# Nanobody binding to a bacterial GIY-YIG domain-containing protein

A lysine on one of the target's helices, within reach of both CDR1 and CDR3 of the nanobody, is the landmark of this site on a bacterial GIY-YIG domain-containing protein. All structures and binding outcomes here are computed, and none has been checked by experiment.

Target sequence: MNDKGYFVYILLCADGTFYTGTSNDVDKRVKTHNSGKGAKYTKTRRPVKLLYTEKLTDKSAALKREIEIKKLSRMKKEKLLDMNGINWR

Starting nanobody sequence: QVQLVESGGGLVQAGGSLRLSCVVSGSDISGYTPGWYRQAPGKQRELVAAINIAGIIYYVDSVKGRFTISKDNAKKTVYLQMNSLKPEDTADYFCNLLETGEGGGEVWGQGTQVTVSS

The predicted pose of the binder on its target:
Amino acid sequence: MNDKGYFVYILLCADGTFYTGTSNDVDKRVKTHNSGKGAKYTKTRRPVKLLYTEKLTDKSAALKREIEIKKLSRMKKEKLLDMNGINWR
Amino acid sequence: QVQLVESGGGLVQAGGSLRLSCVVSGSDISGYTPGWYRQAPGKQRELVAAINIAGIIYYVDSVKGRFTISKDNAKKTVYLQMNSLKPEDTADYFCNLLETGEGGGEVWGQGTQVTVSS
């Protein structure tokens, strides 16, 4: 049982694009991304910066939310960040 | 180009089991979030199960405890083990790969029919 919960997160990549993922320990996952062992997409777009986290009730809910966010257009992702007071520019 | 081929569907009696396979060609699967969707006649396609690159898994409530998604990166294959099948599981089942990163596209298979008779 993880005492940190289950989170969906959004990263800002070095090329200005967003990456969405799920983790039970987002701080550790960001370090893994920046070490080049996180994902193929982020490996070539390092460094990455954490912009947004959202806690979900369980890991299944977190993955469902990750898929929903991944399918959002860039404009809708920007709106999500703006509505949460995130400075992504 | 990335292609997905599903297999393992068929006719099975209620309470039975089937194992669906989705073989991916043209790419490895480690950069994607594989998923299984289903669509019954007259209904919207629904996400049944998915597994992301970190190994986190989603199941729709109606299949929890009965279905298991898995993948084998070396074989470029995604599986759906379906146990304790019910007539309401009758649908076309589609394998899907969701690209990571911004603008994520989807790659779909052609589907495999599962029919569960009572």

Numbering runs sequentially along each chain and follows no antibody scheme. The landmark is target Lys70, which initially hydrogen-bonds to binder Thr33 and lies against binder Leu98. CDR2 covers the stretch around target Leu63, while CDR3 reaches the strand carrying target Phe18. Each mutant is made from, and compared with, the best design so far, called the parent sequence.

## 1. A50L

The binder with A50L should bind the target less avidly than the parent sequence. Binder Ala50, in CDR2, only grazes target Leu63 and Ile67, and with leucine there the complex cannot be modelled reliably. The gap may be too small for a larger side chain, and alanine stays.

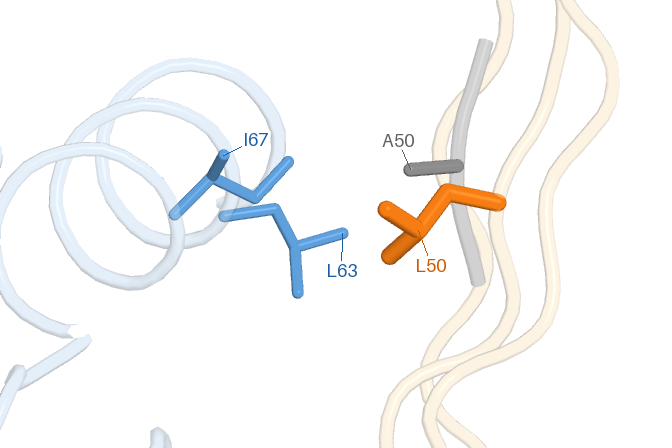
A50L beside target Leu63 and Ile67, with the old side chain in gray, the new one in orange and target residues in blue. Each close-up shows one of several predicted models, with close polar atoms joined by dashes; some don't hold up in repeat predictions, and the text doesn't count them.

## 2. G101W and E102L

With G101W and E102L installed, the nanobody is predicted to be a far inferior binder. In the parent's CDR3, Gly101 brushes target Phe18, Tyr19 and Tyr41, while binder Glu102 hydrogen-bonds to the backbone of target Phe18 and forms a salt bridge with target Arg74. The mutant has no dependable binding geometry. Added bulk, lost charge or both could be responsible, and neither replacement is kept.

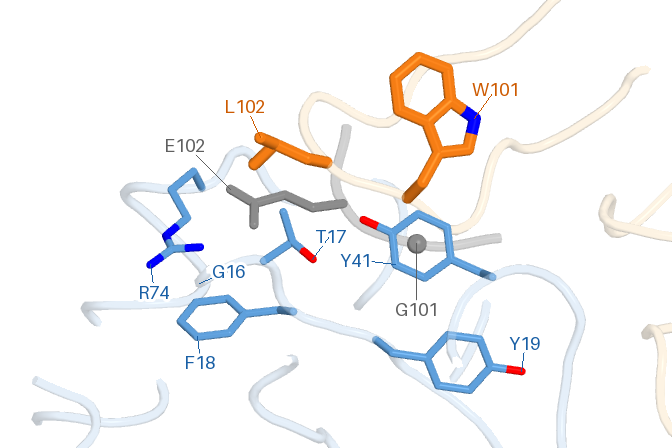
G101W and E102L with target Thr17, Phe18, Tyr19, Tyr41 and Arg74.

## 3. T100S

For T100S, the predicted outcome is a gain of affinity. Binder Thr100, in CDR3, simply rests against target Tyr19. Serine keeps that contact and adds a main-chain hydrogen bond with target Thr20 and a hydrogen bond to target Lys70, while binder Glu102 now also lies against target Phe18. Removing the methyl group probably lets the loop settle closer while retaining a hydroxyl. T100S joins the parent sequence.

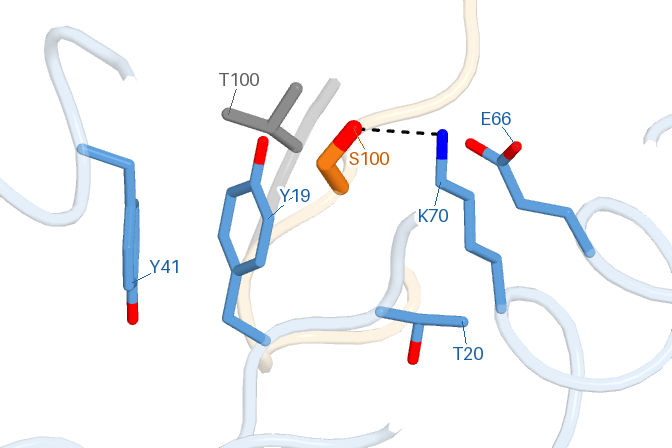
T100S with target Tyr19, Thr20 and Lys70.

## 4. L98F

Relative to the parent sequence, L98F is expected to be detrimental to binding. Binder Leu98, in CDR3, fits against target Ile67, Lys70 and Lys71, whereas phenylalanine reaches only the lysines. Binder Thr33 and Glu106 also lose their packing against target Ile67 and Lys71 respectively, although binder Glu99 gains contact with target Tyr41. The rigid ring seems to fit the helix less well, so leucine stays.

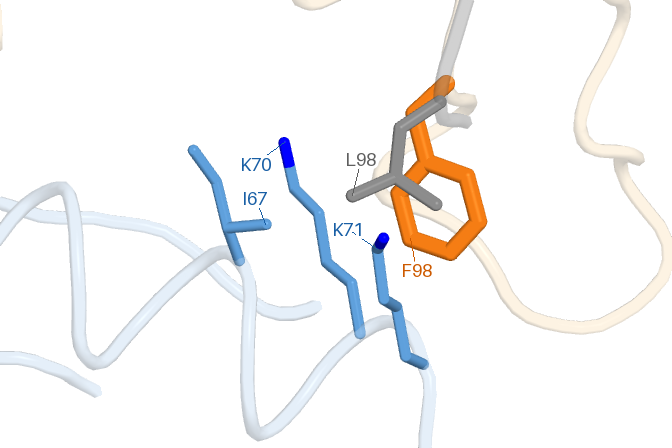
L98F with target Ile67, Lys70 and Lys71.

## 5. Y58W

Modelling suggests that Y58W leaves affinity about where it was. At this CDR2 position, tyrosine and tryptophan both lie against target Ser60, Leu63 and Lys64. Either aromatic face apparently covers the patch, and the larger ring finds no new partner. The parent sequence keeps Tyr58.

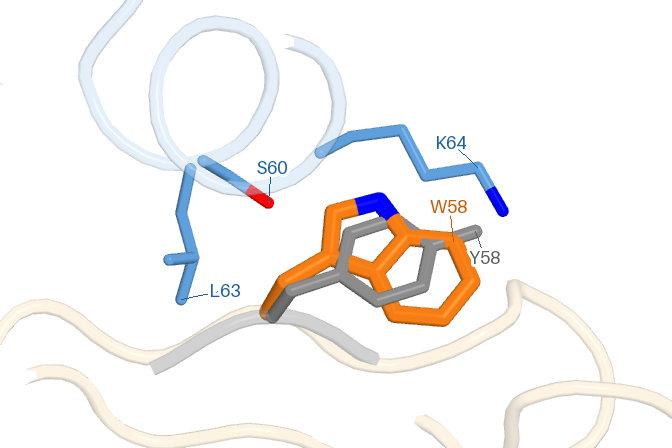
Y58W with target Ser60, Leu63 and Lys64.

## 6. S100W

The S100W mutant is predicted to bind less avidly than the parent sequence. Tryptophan contacts target Tyr19 and Lys70 but gives up serine's hydrogen bonds to target Thr20 and Lys70, and binder Leu98 loses touch with target Lys71. Taken with the threonine result, this suggests that a small polar residue suits the spot best. Serine is retained.

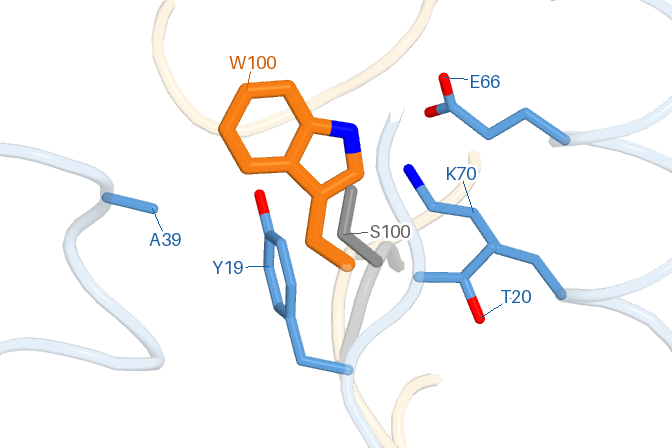
S100W with target Tyr19, Thr20 and Lys70.

## 7. G101R

With G101R in place, the nanobody is expected to prove an inferior binder. Arginine turns glycine's glancing approach to target Tyr41 into firmer packing, but neighbouring binder Glu102 stops packing against target Phe18. The loop may depend on glycine's small size or flexibility, and a positive charge may be unwelcome at such a basic site. Glycine stays.

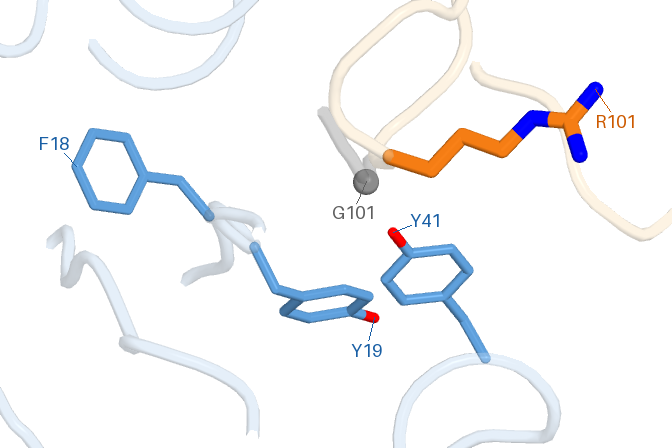
G101R with target Phe18, Tyr19 and Tyr41.

## 8. A50Y and Y59F

For A50Y with Y59F, both in CDR2, the prediction is a loss of affinity. Binder Tyr50 reaches target Leu63, Glu66 and Ile67 and hydrogen-bonds to target Lys70, much more than alanine does, while binder Phe59 loses tyrosine's faint contact with target Ser60. Binder Leu47 and Ile53 gain packing, but binder Thr33 parts from target Ile67. These mostly richer contacts do not explain the loss. The pair is dropped.

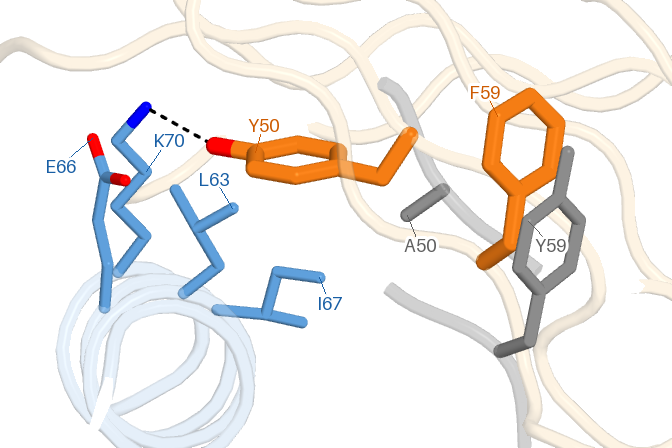
A50Y and Y59F with target Leu63, Glu66, Ile67 and Lys70.

## 9. T33F

T33F is predicted to be highly detrimental to binding. Binder Thr33, in CDR1, touches target Ile67 and hydrogen-bonds to target Lys70. Phenylalanine spreads over target Leu63, Glu66, Ile67 and Lys70 but has no hydroxyl for that bond. Binder Ser100 also loses its bonds to target Thr20 and Lys70, and binder Glu102 its main-chain pairing with target Phe18. The ring probably wedges CDR3 out of position, and threonine stays.

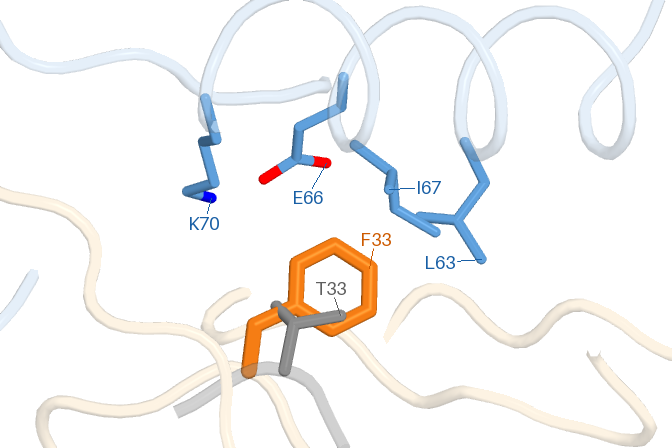
T33F with target Leu63, Glu66, Ile67 and Lys70.

## 10. N52F and E102V

Modelling suggests that N52F with E102V leaves affinity far lower than before. Binder Asn52, in CDR2, touches target Leu63 and hydrogen-bonds to target Glu66, while binder Glu102 pairs with target Arg74. Hydrophobic side chains can make neither polar interaction, which may be why the mutant cannot be placed on the target with confidence. The two effects cannot be separated, and both replacements are discarded.

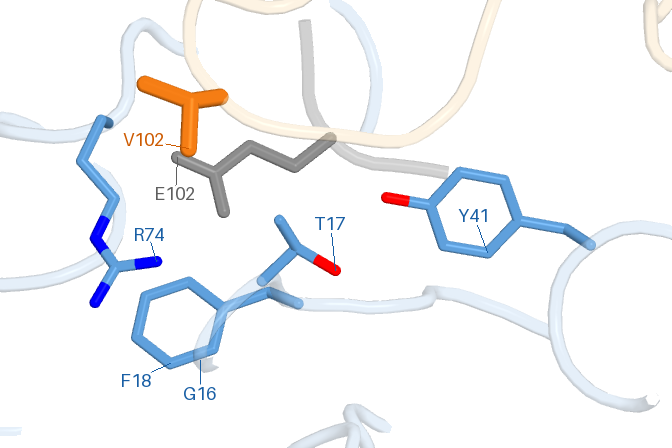
E102V with target Thr17, Phe18 and Arg74.

## 11. Y58D and G101R

The binder with Y58D and G101R is expected to bind far less avidly than the parent sequence, and no reliable complex emerges. Aspartate removes the ring that covers target Ser60, Leu63 and Lys64. G101R alone carries a smaller predicted penalty, so losing that aromatic surface probably adds to the damage. Neither is carried forward.

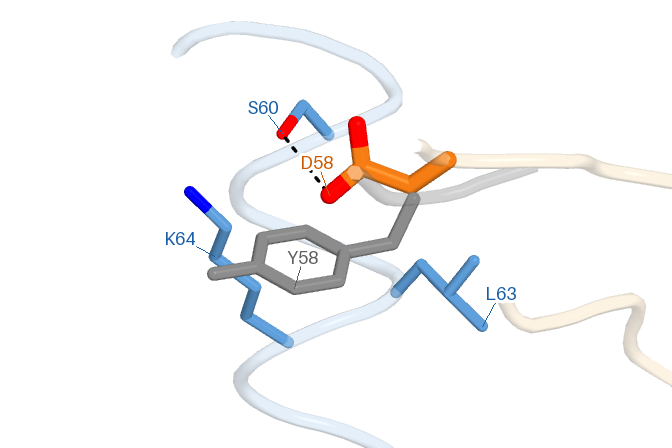
Y58D with target Ser60, Leu63 and Lys64.

## 12. E102D and E106Y

With E102D and E106Y installed in CDR3, the nanobody is modelled as an inferior binder. Binder Asp102 keeps the bonds to target Phe18 and the salt bridge to target Arg74, and adds one to target Lys77, though it no longer packs against the arginine.

Binder Tyr106 loses glutamate's packing and salt bridge with target Lys71, and the binder's framework Tyr37 now touches that lysine without hydrogen-bonding to it. Weaker pairing with the lysine is a plausible cause, but the shorter acid may contribute. Both glutamates stay.

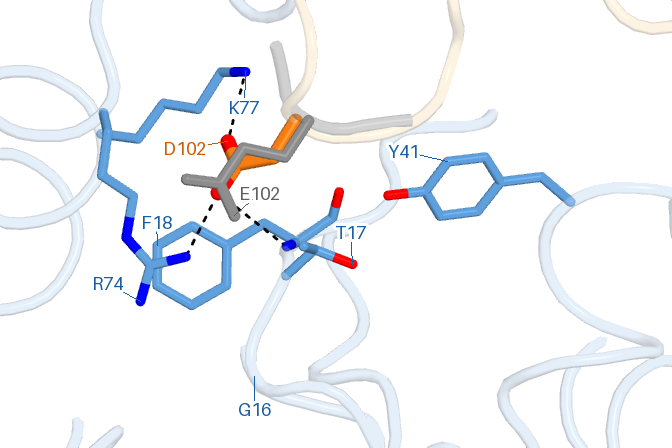
E102D with target Thr17, Phe18, Arg74 and Lys77.

## 13. G31D and A54E

For G31D with A54E, the computed outcome is a gain of affinity. Neither Gly31 in CDR1 nor Ala54 in CDR2 holds a lasting contact with the target. Binder Asp31 now sits against target Ala39 and Lys40 and hydrogen-bonds to the backbone of target Lys40 and Tyr41, while binder Glu54 forms a salt bridge with target Arg29.

Both acids appear to extend the interface onto basic surface without costing existing contacts, though their separate shares are unknown. Both enter the parent sequence alongside T100S.

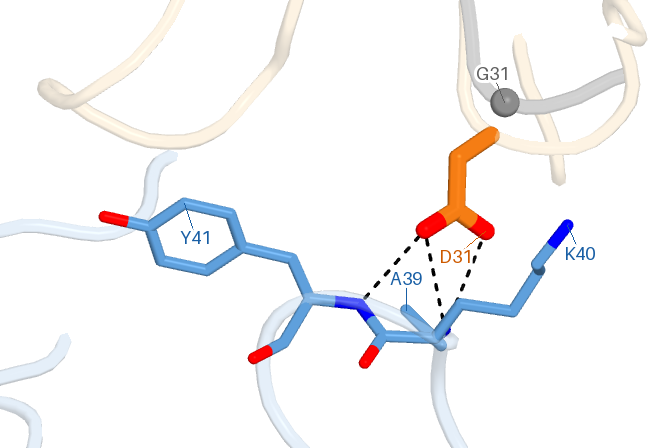
G31D with target Ala39, Lys40 and Tyr41.

## 14. I56V and E106Y

Together, I56V and E106Y are expected to be detrimental to binding. In CDR2, binder Val56 keeps isoleucine's contacts with target Lys59 and Leu63 but falls short of target Thr22. Binder Tyr106 touches target Lys71 without the salt bridge. Binder Asn52 and Ser100 gain hydrogen bonds, but binder Glu102 loses its main-chain pairing with target Phe18 and its packing against target Arg74. Either replacement could account for the decline, and neither is kept.

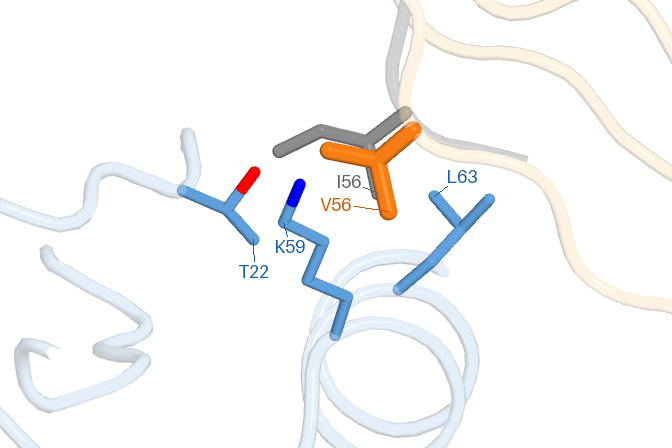
I56V with target Thr22, Lys59 and Leu63.

## 15. G103I and E106W

With G103I and E106W, modelled affinity is lower than before. In CDR3, binder Ile103 reaches target Tyr41, which glycine does not, while binder Trp106 lies against target Lys71 with no charge to pair with it. That lysine also loses its contacts with binder Tyr37 and Leu98, and binder Glu102 loses its main-chain pairing with target Phe18. New polar contacts to target Thr20 and Lys77 apparently do not compensate, and the parent sequence stands.

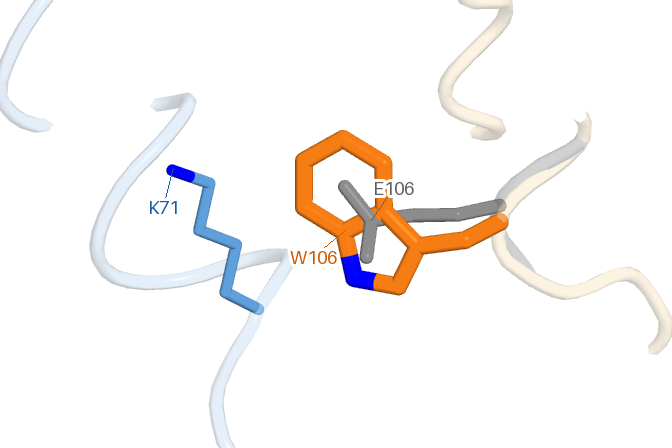
E106W with target Lys71.

## 16. N52T and I56Y

The binder with N52T and I56Y is predicted to bind far less avidly than the parent sequence. Binder Thr52 touches target Leu63 and Glu66 but lacks asparagine's hydrogen bond to the glutamate. Binder Tyr56 leaves target Leu63 yet reaches target Tyr6, Ser23 and Ala62, and bonds to the backbone of target Ser23 and Asn24.

Other contacts appear elsewhere, while binder Thr33 separates from target Ile67. The lost bond to target Glu66 may outweigh the gains, but this mutant does not isolate it. The pair is set aside.

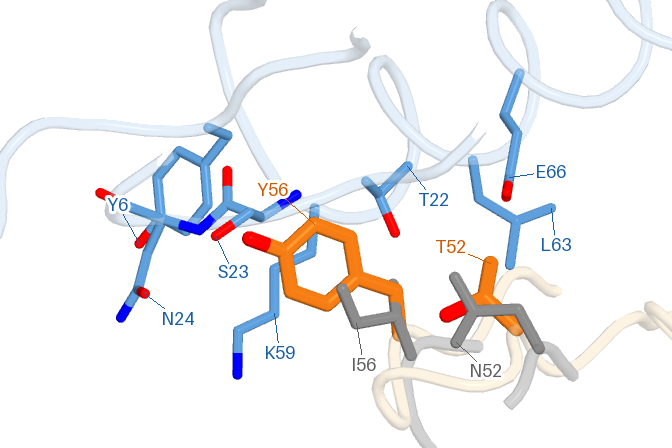
N52T and I56Y with target Tyr6, Thr22, Ser23, Asn24, Lys59, Leu63 and Glu66.

## 17. A50L and E102W

With A50L and E102W, the nanobody is expected to prove a far inferior binder. Binder Leu50 meets target Ile67, which binder Thr33 no longer touches. Binder Trp102 keeps the main-chain pairing with target Phe18 but forfeits the salt bridge to target Arg74, and binder Tyr37 loses its bond to target Lys71. New backbone bonds form, apparently to little benefit. Since A50L alone has a smaller predicted cost, removing the acid probably deepens the loss. Neither is retained.

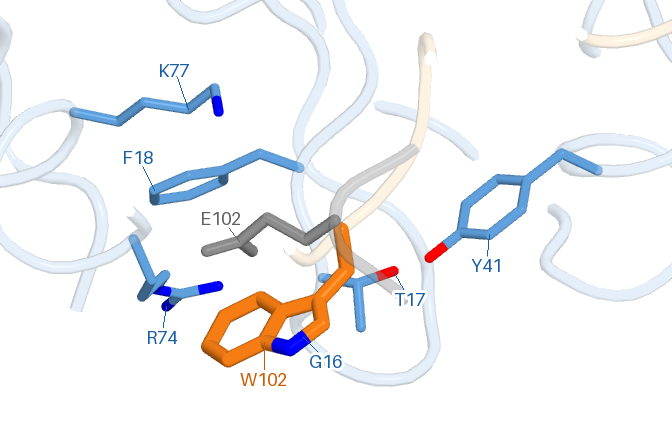
E102W with target Thr17, Phe18, Tyr41 and Arg74.

## 18. S30D and I56Y

For S30D with I56Y, the predicted outcome is a gain of affinity. In CDR1, binder Ser30 only skims target Lys40, whereas aspartate forms a salt bridge with it. Binder Tyr56 keeps isoleucine's contacts with target Thr22, Lys59 and Leu63, adds target Ala62 and hydrogen-bonds to the backbone of target Asn24. Binder Asn52 gains a bond to target Thr22, while binder Tyr58 leaves target Ser60.

Neither replacement can be credited alone, and both are kept. Because tyrosine is accommodated here, the loss in mutant 16 probably stems from N52T or from that particular combination.

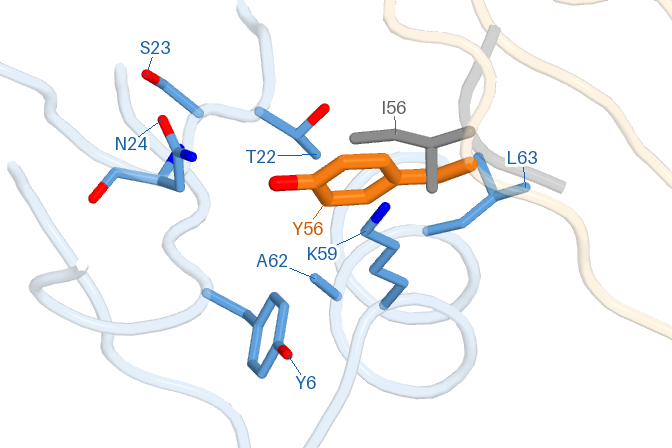
I56Y with target Thr22, Asn24, Lys59, Ala62 and Leu63.

## What this target wants from a binder

The best design overall is mutant 18, which carries S30D, G31D, A54E, I56Y and T100S. It is predicted to bind far better than the starting nanobody, and its interface is modelled with confidence.

Final sequence: QVQLVESGGGLVQAGGSLRLSCVVSGSDIDDYTPGWYRQAPGKQRELVAAINIEGYIYYVDSVKGRFTISKDNAKKTVYLQMNSLKPEDTADYFCNLLESGEGGGEVWGQGTQVTVSS

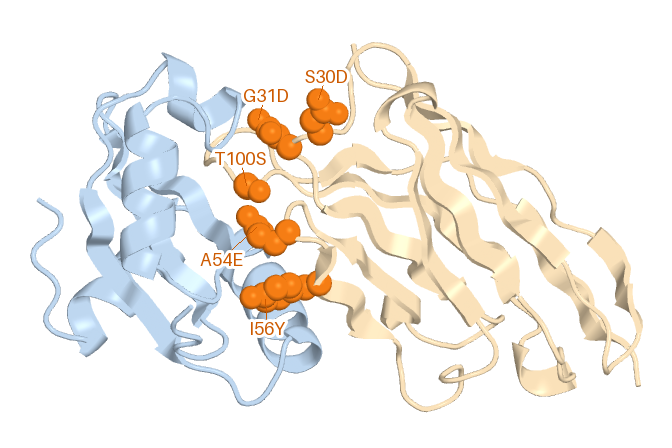
The whole final complex, with the target in pale blue, the binder in pale orange and side chains that differ from the start as orange spheres.

The predictions favor acids facing the site's basic residues. Binder Asp28 and Asp30 pair with target Lys40, and binder Asp31 bonds to the backbone of the same loop. Binder Glu54, Glu102 and Glu106 pair with target Arg29, Arg74 and Lys71 respectively, and binder Tyr37 also hydrogen-bonds to that last lysine.

At the centre, they favor compact polar side chains: binder Thr33 and Ser100 for target Lys70, and binder Asn52 for target Thr22 and Glu66. Glycine at binder position 101 may help its neighbours pair their backbones with target Thr20 and Phe18. Nonpolar cover comes from binder Leu98 over target Ile67, and from aromatic rings at binder positions 56 and 58 around target Leu63, with tyrosine and tryptophan about equal at 58.

The predictions disfavor extra bulk at binder positions 33, 50, 98, 100 and 101, even when it creates new contacts. Every mutant that replaces binder Asn52, Glu102 or Glu106 also loses predicted affinity, although each carries a second replacement. Overall, the models favor adding acidic contacts at the rim while leaving the central hydrogen bonds intact.